# Reading the interface of a bacterial O-acetyl-ADP-ribose deacetylase

Look first at one isoleucine. It sits on a loop of our target, a bacterial O-acetyl-ADP-ribose deacetylase, and the starting design, a 79-residue minibinder, surrounds it with side chains from two helices and a tail. Every structure and every verdict on binding here comes from computation, with nothing measured at the bench.

The target: MSNRGGGDHPKIQLVRGDITKQVVDAIVNAANSSLLGGGGVDGAIHRAAGPELVQHCRLLGGCQTGQAKVTPGFRLTARWIVHTVGPVWRGGTNGEPEQLASCYRESLARADEVGATSVAFPAISTGIFGYPIRAAAHIAVATVRTAATSVGVVRFVCFDDETWDAYESELDRP

The starting binder: DFYDILSYLIDRNDPEAIDVVLDAFRDYIRRNPADFLAYARRRLRTAPPEQRPAIRALVRLGRALRRGDIRAHDYMNFN

Here is the predicted structure of the unmutated complex.
């Protein structure tokens, strides 16, 4: 009998800080499609994990938008990294909302596969990829609240006030 | 030079390439936040709508760095 016949959902936390320092089973990397590193949080994750991460990622063959792939955490405190590729914002009519929701679902599915029960997410797609911050926060919170997952804790990690305010507003919604 | 490369990539609307270039020039950007912010603001004033979301992210980064937040490049998502 599945305990997942009804809506078991993670407890959601919101924090400011450095995702590479989070004490969780898995951290999520907002990656580009190569999985070979980039700026911002992606670069910080690669620097903190050490050079074995990019060597491992070369074997993965990239990742499609809306999908996720798991790696070891290497030198990170987190045991796992889940690399996901968010959509580039093209105005909202090219499947971007569904692709962003898929990033959260696929990342939680990868976490389930490795037995991770706590997962930290950065904001996804809201930097150079251009997804409007409030719309992205809505999708992140709504998707995690309804996800079918064994993950018990989801932590949204943010840095700036605009992102914080967007998540806080969504979390205050019933 | 960095701003020529960045301008070329913005004009081509290539956010994944912009992301990679921002990482490659991370130390330059952190040492030159006023120049970076001024560049980003100038581009925003004349940008067509499809380029504006990416350029707003550059403005947010430049503003954080100008305020002295030297870790902004590492703490903000770019993707």
């Amino acid at each position: 009998m599945s305990n997942r016949g009804g809506g078991d959902h993670p407890k959601i936390q919101l924090v400011r800080g450095d995702i590479t320092k989070q004490v969780v089973d898995a951290i999520v990397n907002a990656a580009n499609s190569s999985l070979l590193g980039g700026g911002g949080v992606d670069g910080a994750i690669h620097r903190a994990a050490g050079p074995e991460l990019v060597q491992h990622c070369r074997l993965l063959g990239g990742c499609q938008t809306g999908q996720a792939k798991v790696t070891p955490g290497f030198r990170l405190t987190a045991r796992w990294i889940v690399h996901t590729v968010g959509p580039v914002w093209r105005g909202g009519t090219n499947g971007e909302p569904e692709q962003l929701a898929s990033c959260y679902r696929e990342s939680l599915a990868r976490a389930d596969e490795v037995g991770a029960t706590s997962v930290a997410f950065p904001a996804i797609s809201t930097g150079i990829f251009g997804y409007p911050i409030r719309a992205a926060a809505h999708i992140a919170v709504a998707t995690v609240r309804t996800a079918a997952t064994s993950v018990g804790v989801v932590r949204f990690v943010c840095f700036d006030d605009e992102t914080w305010d967007a998540y806080e507003s969504e979390l205050d919604r019933p | 030079d960095f701003y020529d490369i960045l301008s070329y990539l913005i004009d081509r609307n290539d956010p994944e390439a912009i992301d990679v270039v921002l990482d490659a020039f991370r130390d330059y950007i952190r040492r030159n936040p006023a120049d970076f912010l001024a560049y980003a603001r100038r581009r925003l004033r004349t940008a067509p709508p499809e380029q504006r979301p990416a350029i707003r992210a550059l403005v947010r980064l430049g503003r954080a760095l100008r305020r002295g937040d030297i870790r902004a490049h590492d703490y903000m998502n770019f993707n």

That isoleucine is the target's Ile128. The binder's helices 2 and 4 meet it, while the C-terminal tail runs past the target's Phe159 and its glycine-rich loop at Gly38 to Gly40. We compare each variant with the baseline, the best design so far.

## 1. D19M/D23E

With D19M/D23E, both in helix 2, computed binding holds level, and we keep the baseline. Met19 gives up the aspartate's hydrogen bond to the target's Asn32, but it touches Ile128 and removes a negative charge near the target's Asp42. Those effects may cancel. Glu23 preserves the salt bridge to the target's Arg47.

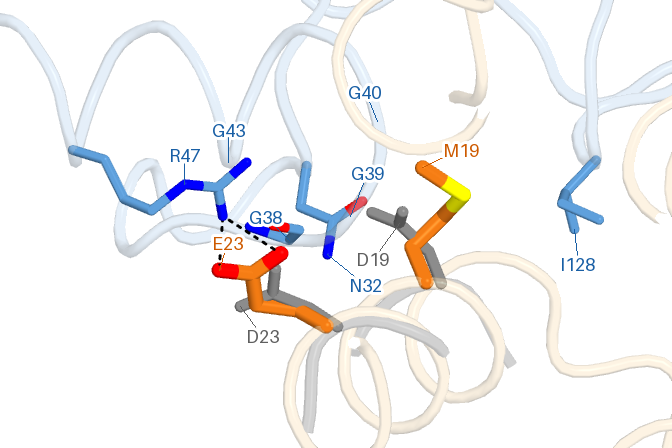
D19M/D23E near the target's Asn32, Gly39, Arg47 and Ile128, with old side chains in gray, new ones in orange and target residues in blue. The close-ups each come from a single predicted structure, whose polar contacts are dashed; the text goes by what most predictions agree on, which may be fewer bonds.

## 2. H73F/N77G

The tail replacements H73F/N77G rank alongside the baseline and are not kept. Position 73 bonds to the target's Gly40 through its backbone, which phenylalanine does just as histidine did. Gly77 loses the asparagine's contacts with the target's Ala123 and Thr126 but finds a backbone hydrogen bond to Gly127, perhaps a fair exchange.

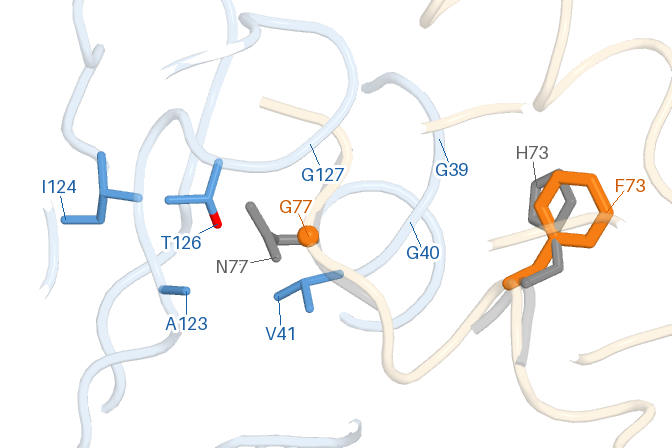
H73F/N77G beside the target's Gly40, Ala123, Thr126 and Gly127.

## 3. H73F/N79Q

H73F/N79Q also leaves computed binding about where it was, so the baseline stands. At the binder's very end, Gln79 still lies against the target's Ala30, Ala31 and Phe129. It drops the hydrogen bond to Ala30, keeps the one to Ala31, and adds backbone bonds to Thr126 and Gly127. This recess appears to accept either amide.

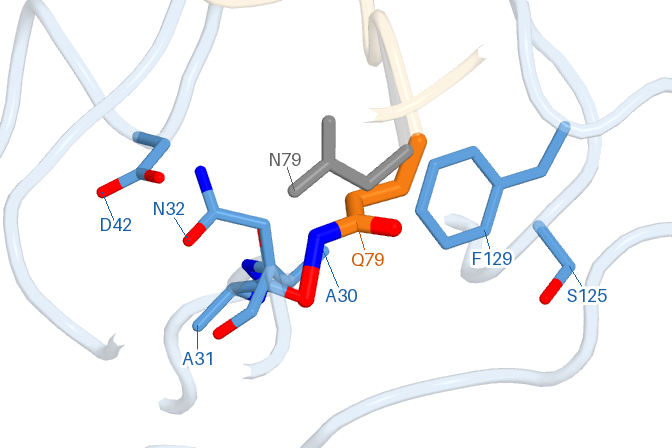
N79Q among the target's Ala30, Ala31, Ser125 and Phe129.

## 4. D23S/Y75W

For D23S/Y75W the ranking is essentially unchanged, and we set it aside. Ser23 trades the salt bridge with the target's Arg47 for a hydrogen bond to the backbone of Gly38. In the tail, Trp75 covers the target's Asp18 and Phe159, as tyrosine did, and extends to Gly17. Either the salt bridge matters little or new contacts make up for it.

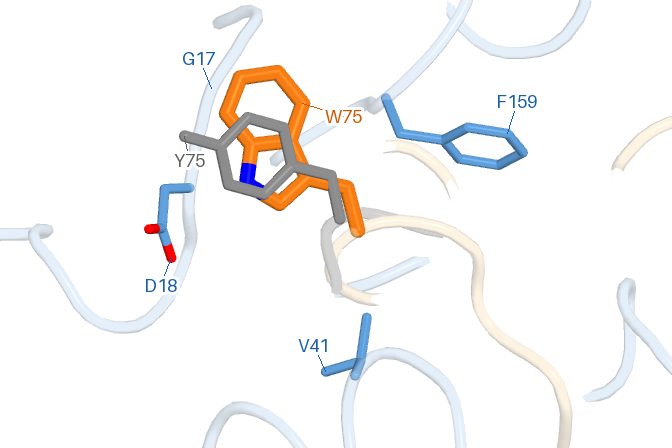
Y75W next to the target's Gly17, Asp18 and Phe159.

## 5. E16S/A54M

E16S/A54M makes no real difference to computed binding, and the baseline stays. In helix 2, Glu16 hydrogen-bonds to the target's Ser33 and rests against Asn32 and Phe129. The short serine loses those bonds and only grazes that surface. In helix 4, Met54 takes over alanine's contact with the target's Ile128, while the binder's Leu58 slips away from it.

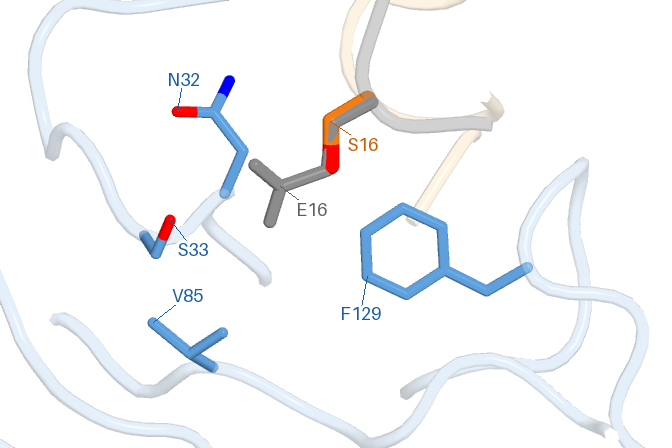
E16S facing the target's Asn32, Ser33 and Phe129.

## 6. E16V/Y75V

Next comes E16V/Y75V, which ranks level and is not adopted. Val16 touches the target's Asn32 and Phe129 but has no polar group for Ser33. Val75 reaches the target's Asp18 and Phe159 without a ring. Taken with the previous variant, this suggests that Glu16's hydrogen bonds are dispensable.

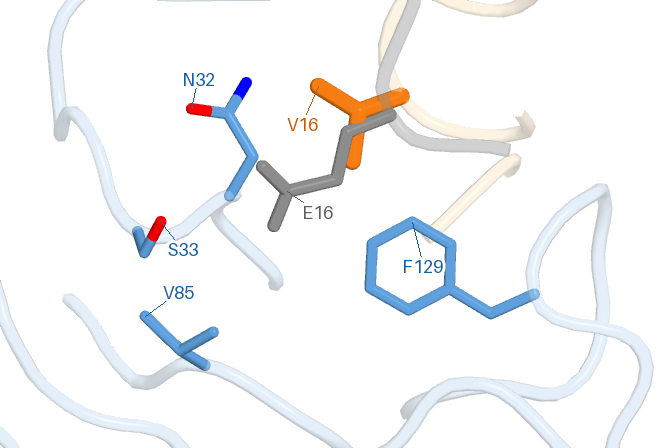
E16V by the target's Asn32, Ser33 and Phe129.

## 7. L58Y/A72R

With L58Y/A72R, computed binding goes down sharply, and we keep the baseline. Tyr58 in helix 4 still meets the target's Ile128, but the binder's Leu22 and Ala57 no longer do, so the larger ring may disturb the nonpolar cluster. In the tail, Arg72 keeps alanine's contact with the target's Phe159 and adds a hydrogen bond to its backbone. Either replacement could be responsible.

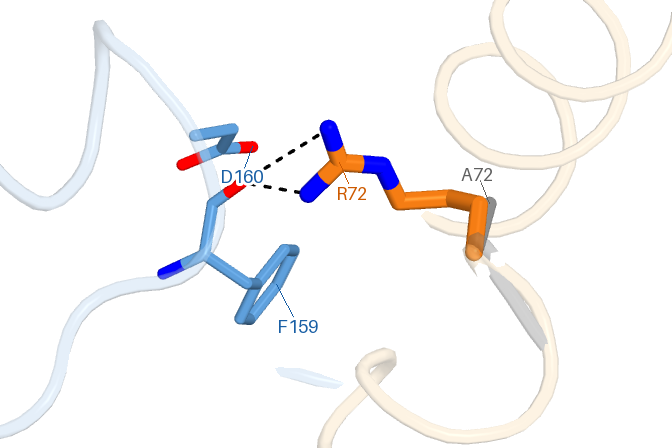
A72R alongside the target's Phe159 and Asp160.

## 8. L22F/F78Y

L22F/F78Y ranks lower and is dropped. Both original side chains touch the target's Ile128, one from helix 2 and one from the tail. Phe22 makes no lasting contact with the target. Tyr78 stays against the target's Gly39 and Gly40 and keeps its backbone bonds, but its side chain leaves Ile128. Uncovering that greasy residue is a plausible cause.

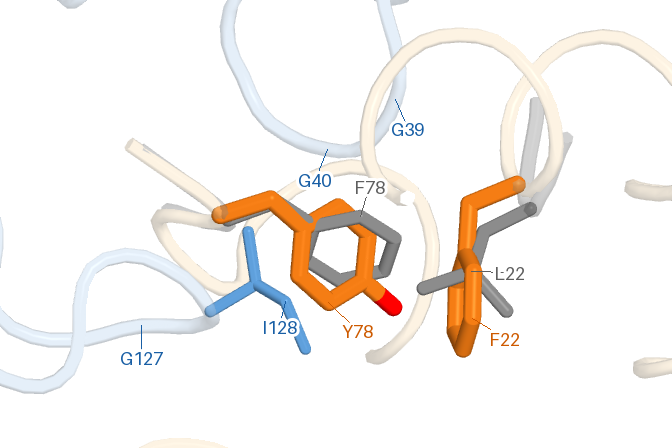
L22F/F78Y around the target's Gly39, Gly40 and Ile128.

## 9. L58K/D69W

Computed binding goes far down for L58K/D69W, so the baseline remains. The model cannot place this binder reliably, which leaves no new contacts to read. Lysine brings a charge to where Leu58 touched the target's Ile128, and tryptophan brings bulk to where the tail's Asp69 touched Phe159. Position 58 is a suspect, since both variants that replace it fare badly.

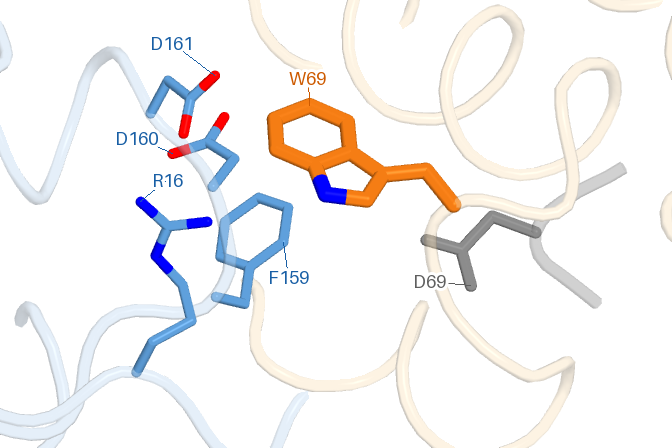
D69W near the target's Phe159, Asp160 and Asp161.

## 10. P15A/D19T

P15A/D19T, both in helix 2, ranks higher and becomes the baseline. Ala15 keeps proline's contacts with the target's Val88, Ile128 and Phe129. Thr19 removes the charge near the target's Asp42, retains hydrogen bonds to Asn32 and Gly39, and adds contact with Ile128. The binder's Asn79 also shifts a hydrogen bond from the target's Ala30 to Asn32.

Recall that Met19 shed the same charge but lost Asn32. Threonine may suit this spot because it offers both a hydroxyl and a methyl, although we cannot separate its effect from that of Ala15.

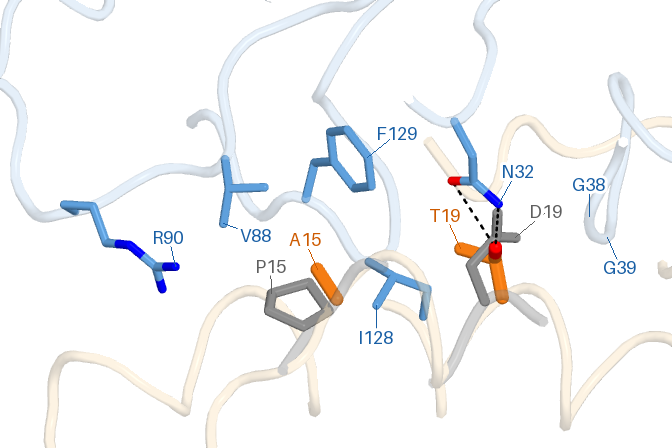
P15A/D19T with the target's Asn32, Gly39, Val88, Ile128 and Phe129.

## 11. A15S/A54L

From this baseline, A15S/A54L sends computed binding down and is not kept. Ser15 still touches the target's Val88 and Phe129 but loses Ile128, and a hydroxyl may be a poor match for that nonpolar patch. Leu54 meets Ile128, as alanine did. The earlier tolerance of Met54 points tentatively toward the serine, though branched leucine could fit differently.

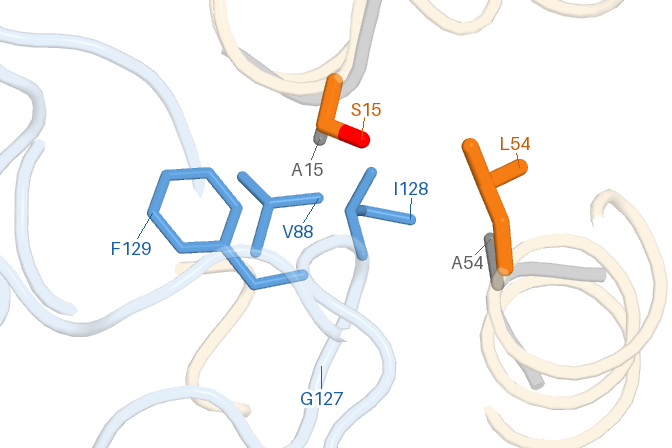
A15S/A54L beside the target's Val88, Ile128 and Phe129.

## 12. A15I/N79V

A15I/N79V ranks below the baseline, which stays. Ile15 touches the same target residues as alanine, so its contacts reveal no penalty. Val79 occupies the asparagine's place and keeps the backbone bond to the target's Ser125, but the hydrogen bonds to Ala31 and Asn32 are gone. Since glutamine was tolerated here, the missing amide is a reasonable explanation.

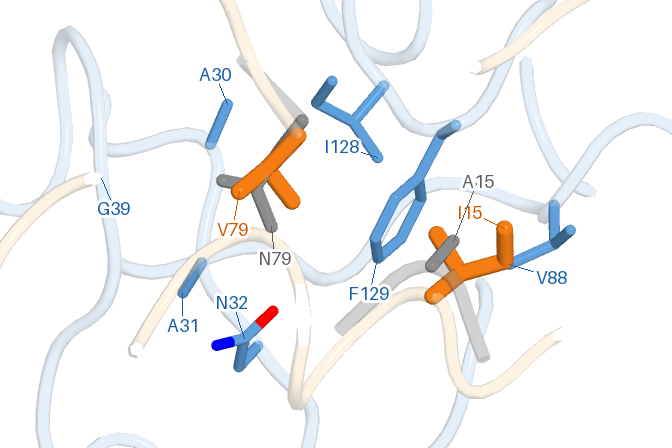
A15I/N79V with the target's Ala31, Asn32, Val88 and Phe129.

## 13. A64L/A72R

Under A64L/A72R, computed binding goes down, and we retain the baseline. In helix 4, Ala64 only brushed the target's Phe159, whereas leucine lies against both Phe159 and Asp160. Meanwhile Arg72 finds no stable partner, and the binder's Asp69 also leaves Phe159. Both variants carrying Arg72 rank lower, which hints that a long, charged side chain fits this spot poorly.

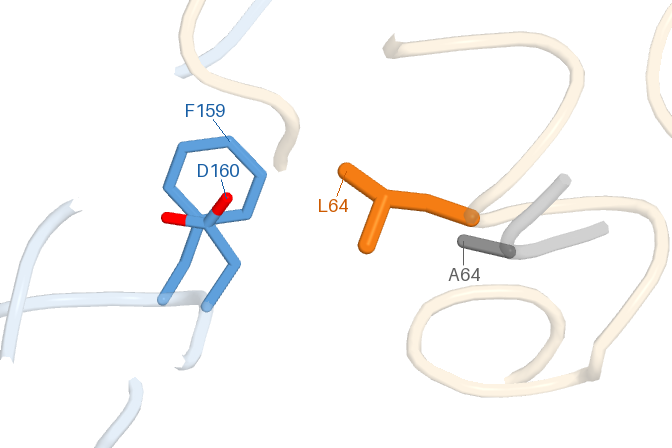
A64L against the target's Phe159 and Asp160.

## 14. D23E/Y75Q

D23E/Y75Q takes computed binding up, and both replacements enter the baseline. Glu23 maintains the salt bridge to the target's Arg47 and the contacts with Gly38 and Gly39. Gln75 stays against the target's Asp18 and Phe159 but gives up Gly17. These contacts do not explain the gain. Glu23 also appeared in our first, level-ranking variant, so any benefit from it may depend on its neighbors.

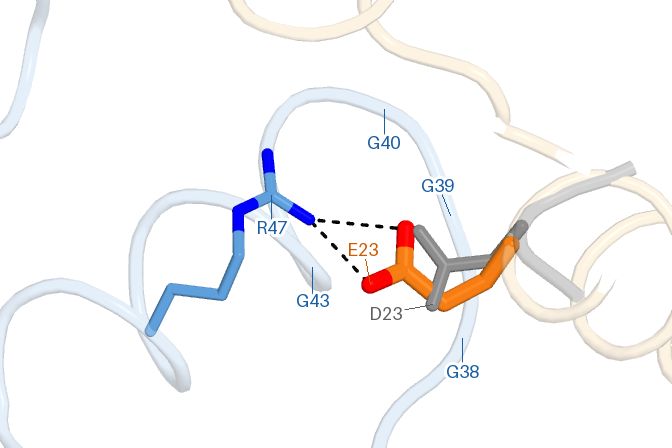
D23E near the target's Gly38, Gly39 and Arg47.

## 15. P53N/Q75F

P53N/Q75F ranks about even with that baseline and is not carried forward. In helix 4, Asn53 keeps proline's contact with the target's Gly130 and adds a hydrogen bond to its backbone, while the binder's Ala57 loses Ile128. Phe75 regains the target's Gly17. As with tryptophan, wider coverage from position 75 brings no evident advantage.

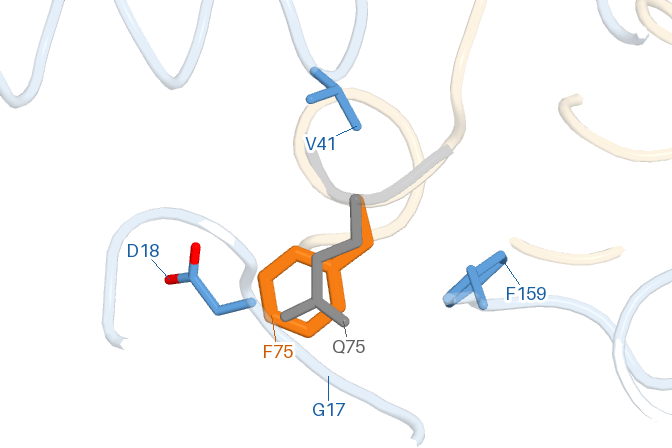
Q75F by the target's Gly17, Asp18 and Phe159.

## 16. E16R/D74Y

E16R/D74Y ranks far lower, with no trustworthy model of the complex, and the baseline holds. Arginine reverses the charge that faced the target's Ser33, and tyrosine removes the tail's acidic partner for the target's Arg47. Serine and valine were tolerated at 16, so lost hydrogen bonds alone seem an unlikely cause. Arginine's size or charge, or the change at 74, could be at fault.

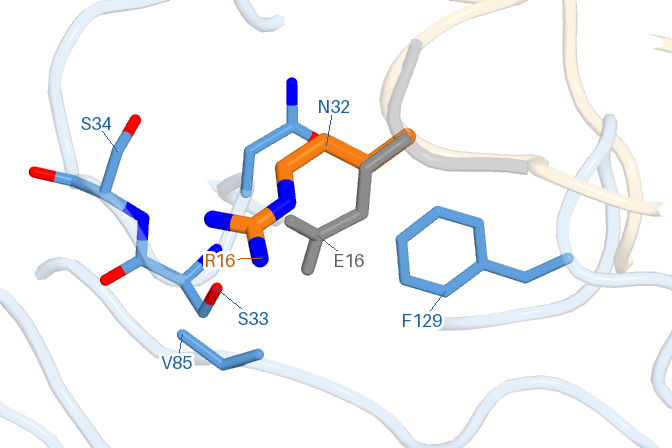
E16R, laid onto the earlier design's pose, near the target's Asn32, Ser33 and Phe129.

## What this target wants from a binder

The best design overall carries P15A/D19T/D23E/Y75Q. It ranks far higher than the start, and its interface is predicted with confidence.

The final binder: DFYDILSYLIDRNDAEAITVVLEAFRDYIRRNPADFLAYARRRLRTAPPEQRPAIRALVRLGRALRRGDIRAHDQMNFN

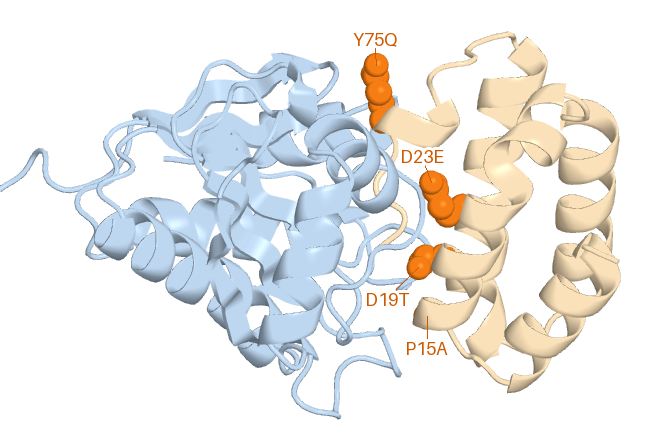
The whole final complex, with the target in pale blue, the binder in pale orange and side chains that differ from the start as orange spheres.

Every variant changes two positions, so our lessons about single residues are inferences. Above all, the predictions favor a close, nonpolar fit around the target's Ile128, supplied by the binder's Ala15, Ile18, Leu22, Ala54, Ala57, Leu58 and Phe78. At its edge, they favor a small, uncharged, polar residue at binder position 19, with threonine reaching both Asn32 and Ile128.

In the tail, they favor backbone hydrogen bonds to the target's Gly40, Val41 and Ser125, and an amide at binder position 79 to engage Ala31. The target's Phe159 is covered in part by the binder's Met76 and small alanines at 64 and 72. Its Arg47 pairs with the binder's Glu23 and Asp74, though serine is tolerated at 23. Binder position 75 accepts varied side chains, with glutamine in the best design, and 16 and 73 offer some freedom too.

The predictions advise against tyrosine or lysine at binder position 58, larger side chains at 22 and 78 together, and arginine at 72. They also counsel caution over serine or isoleucine at 15, valine at 79, and arginine at 16 combined with tyrosine at 74.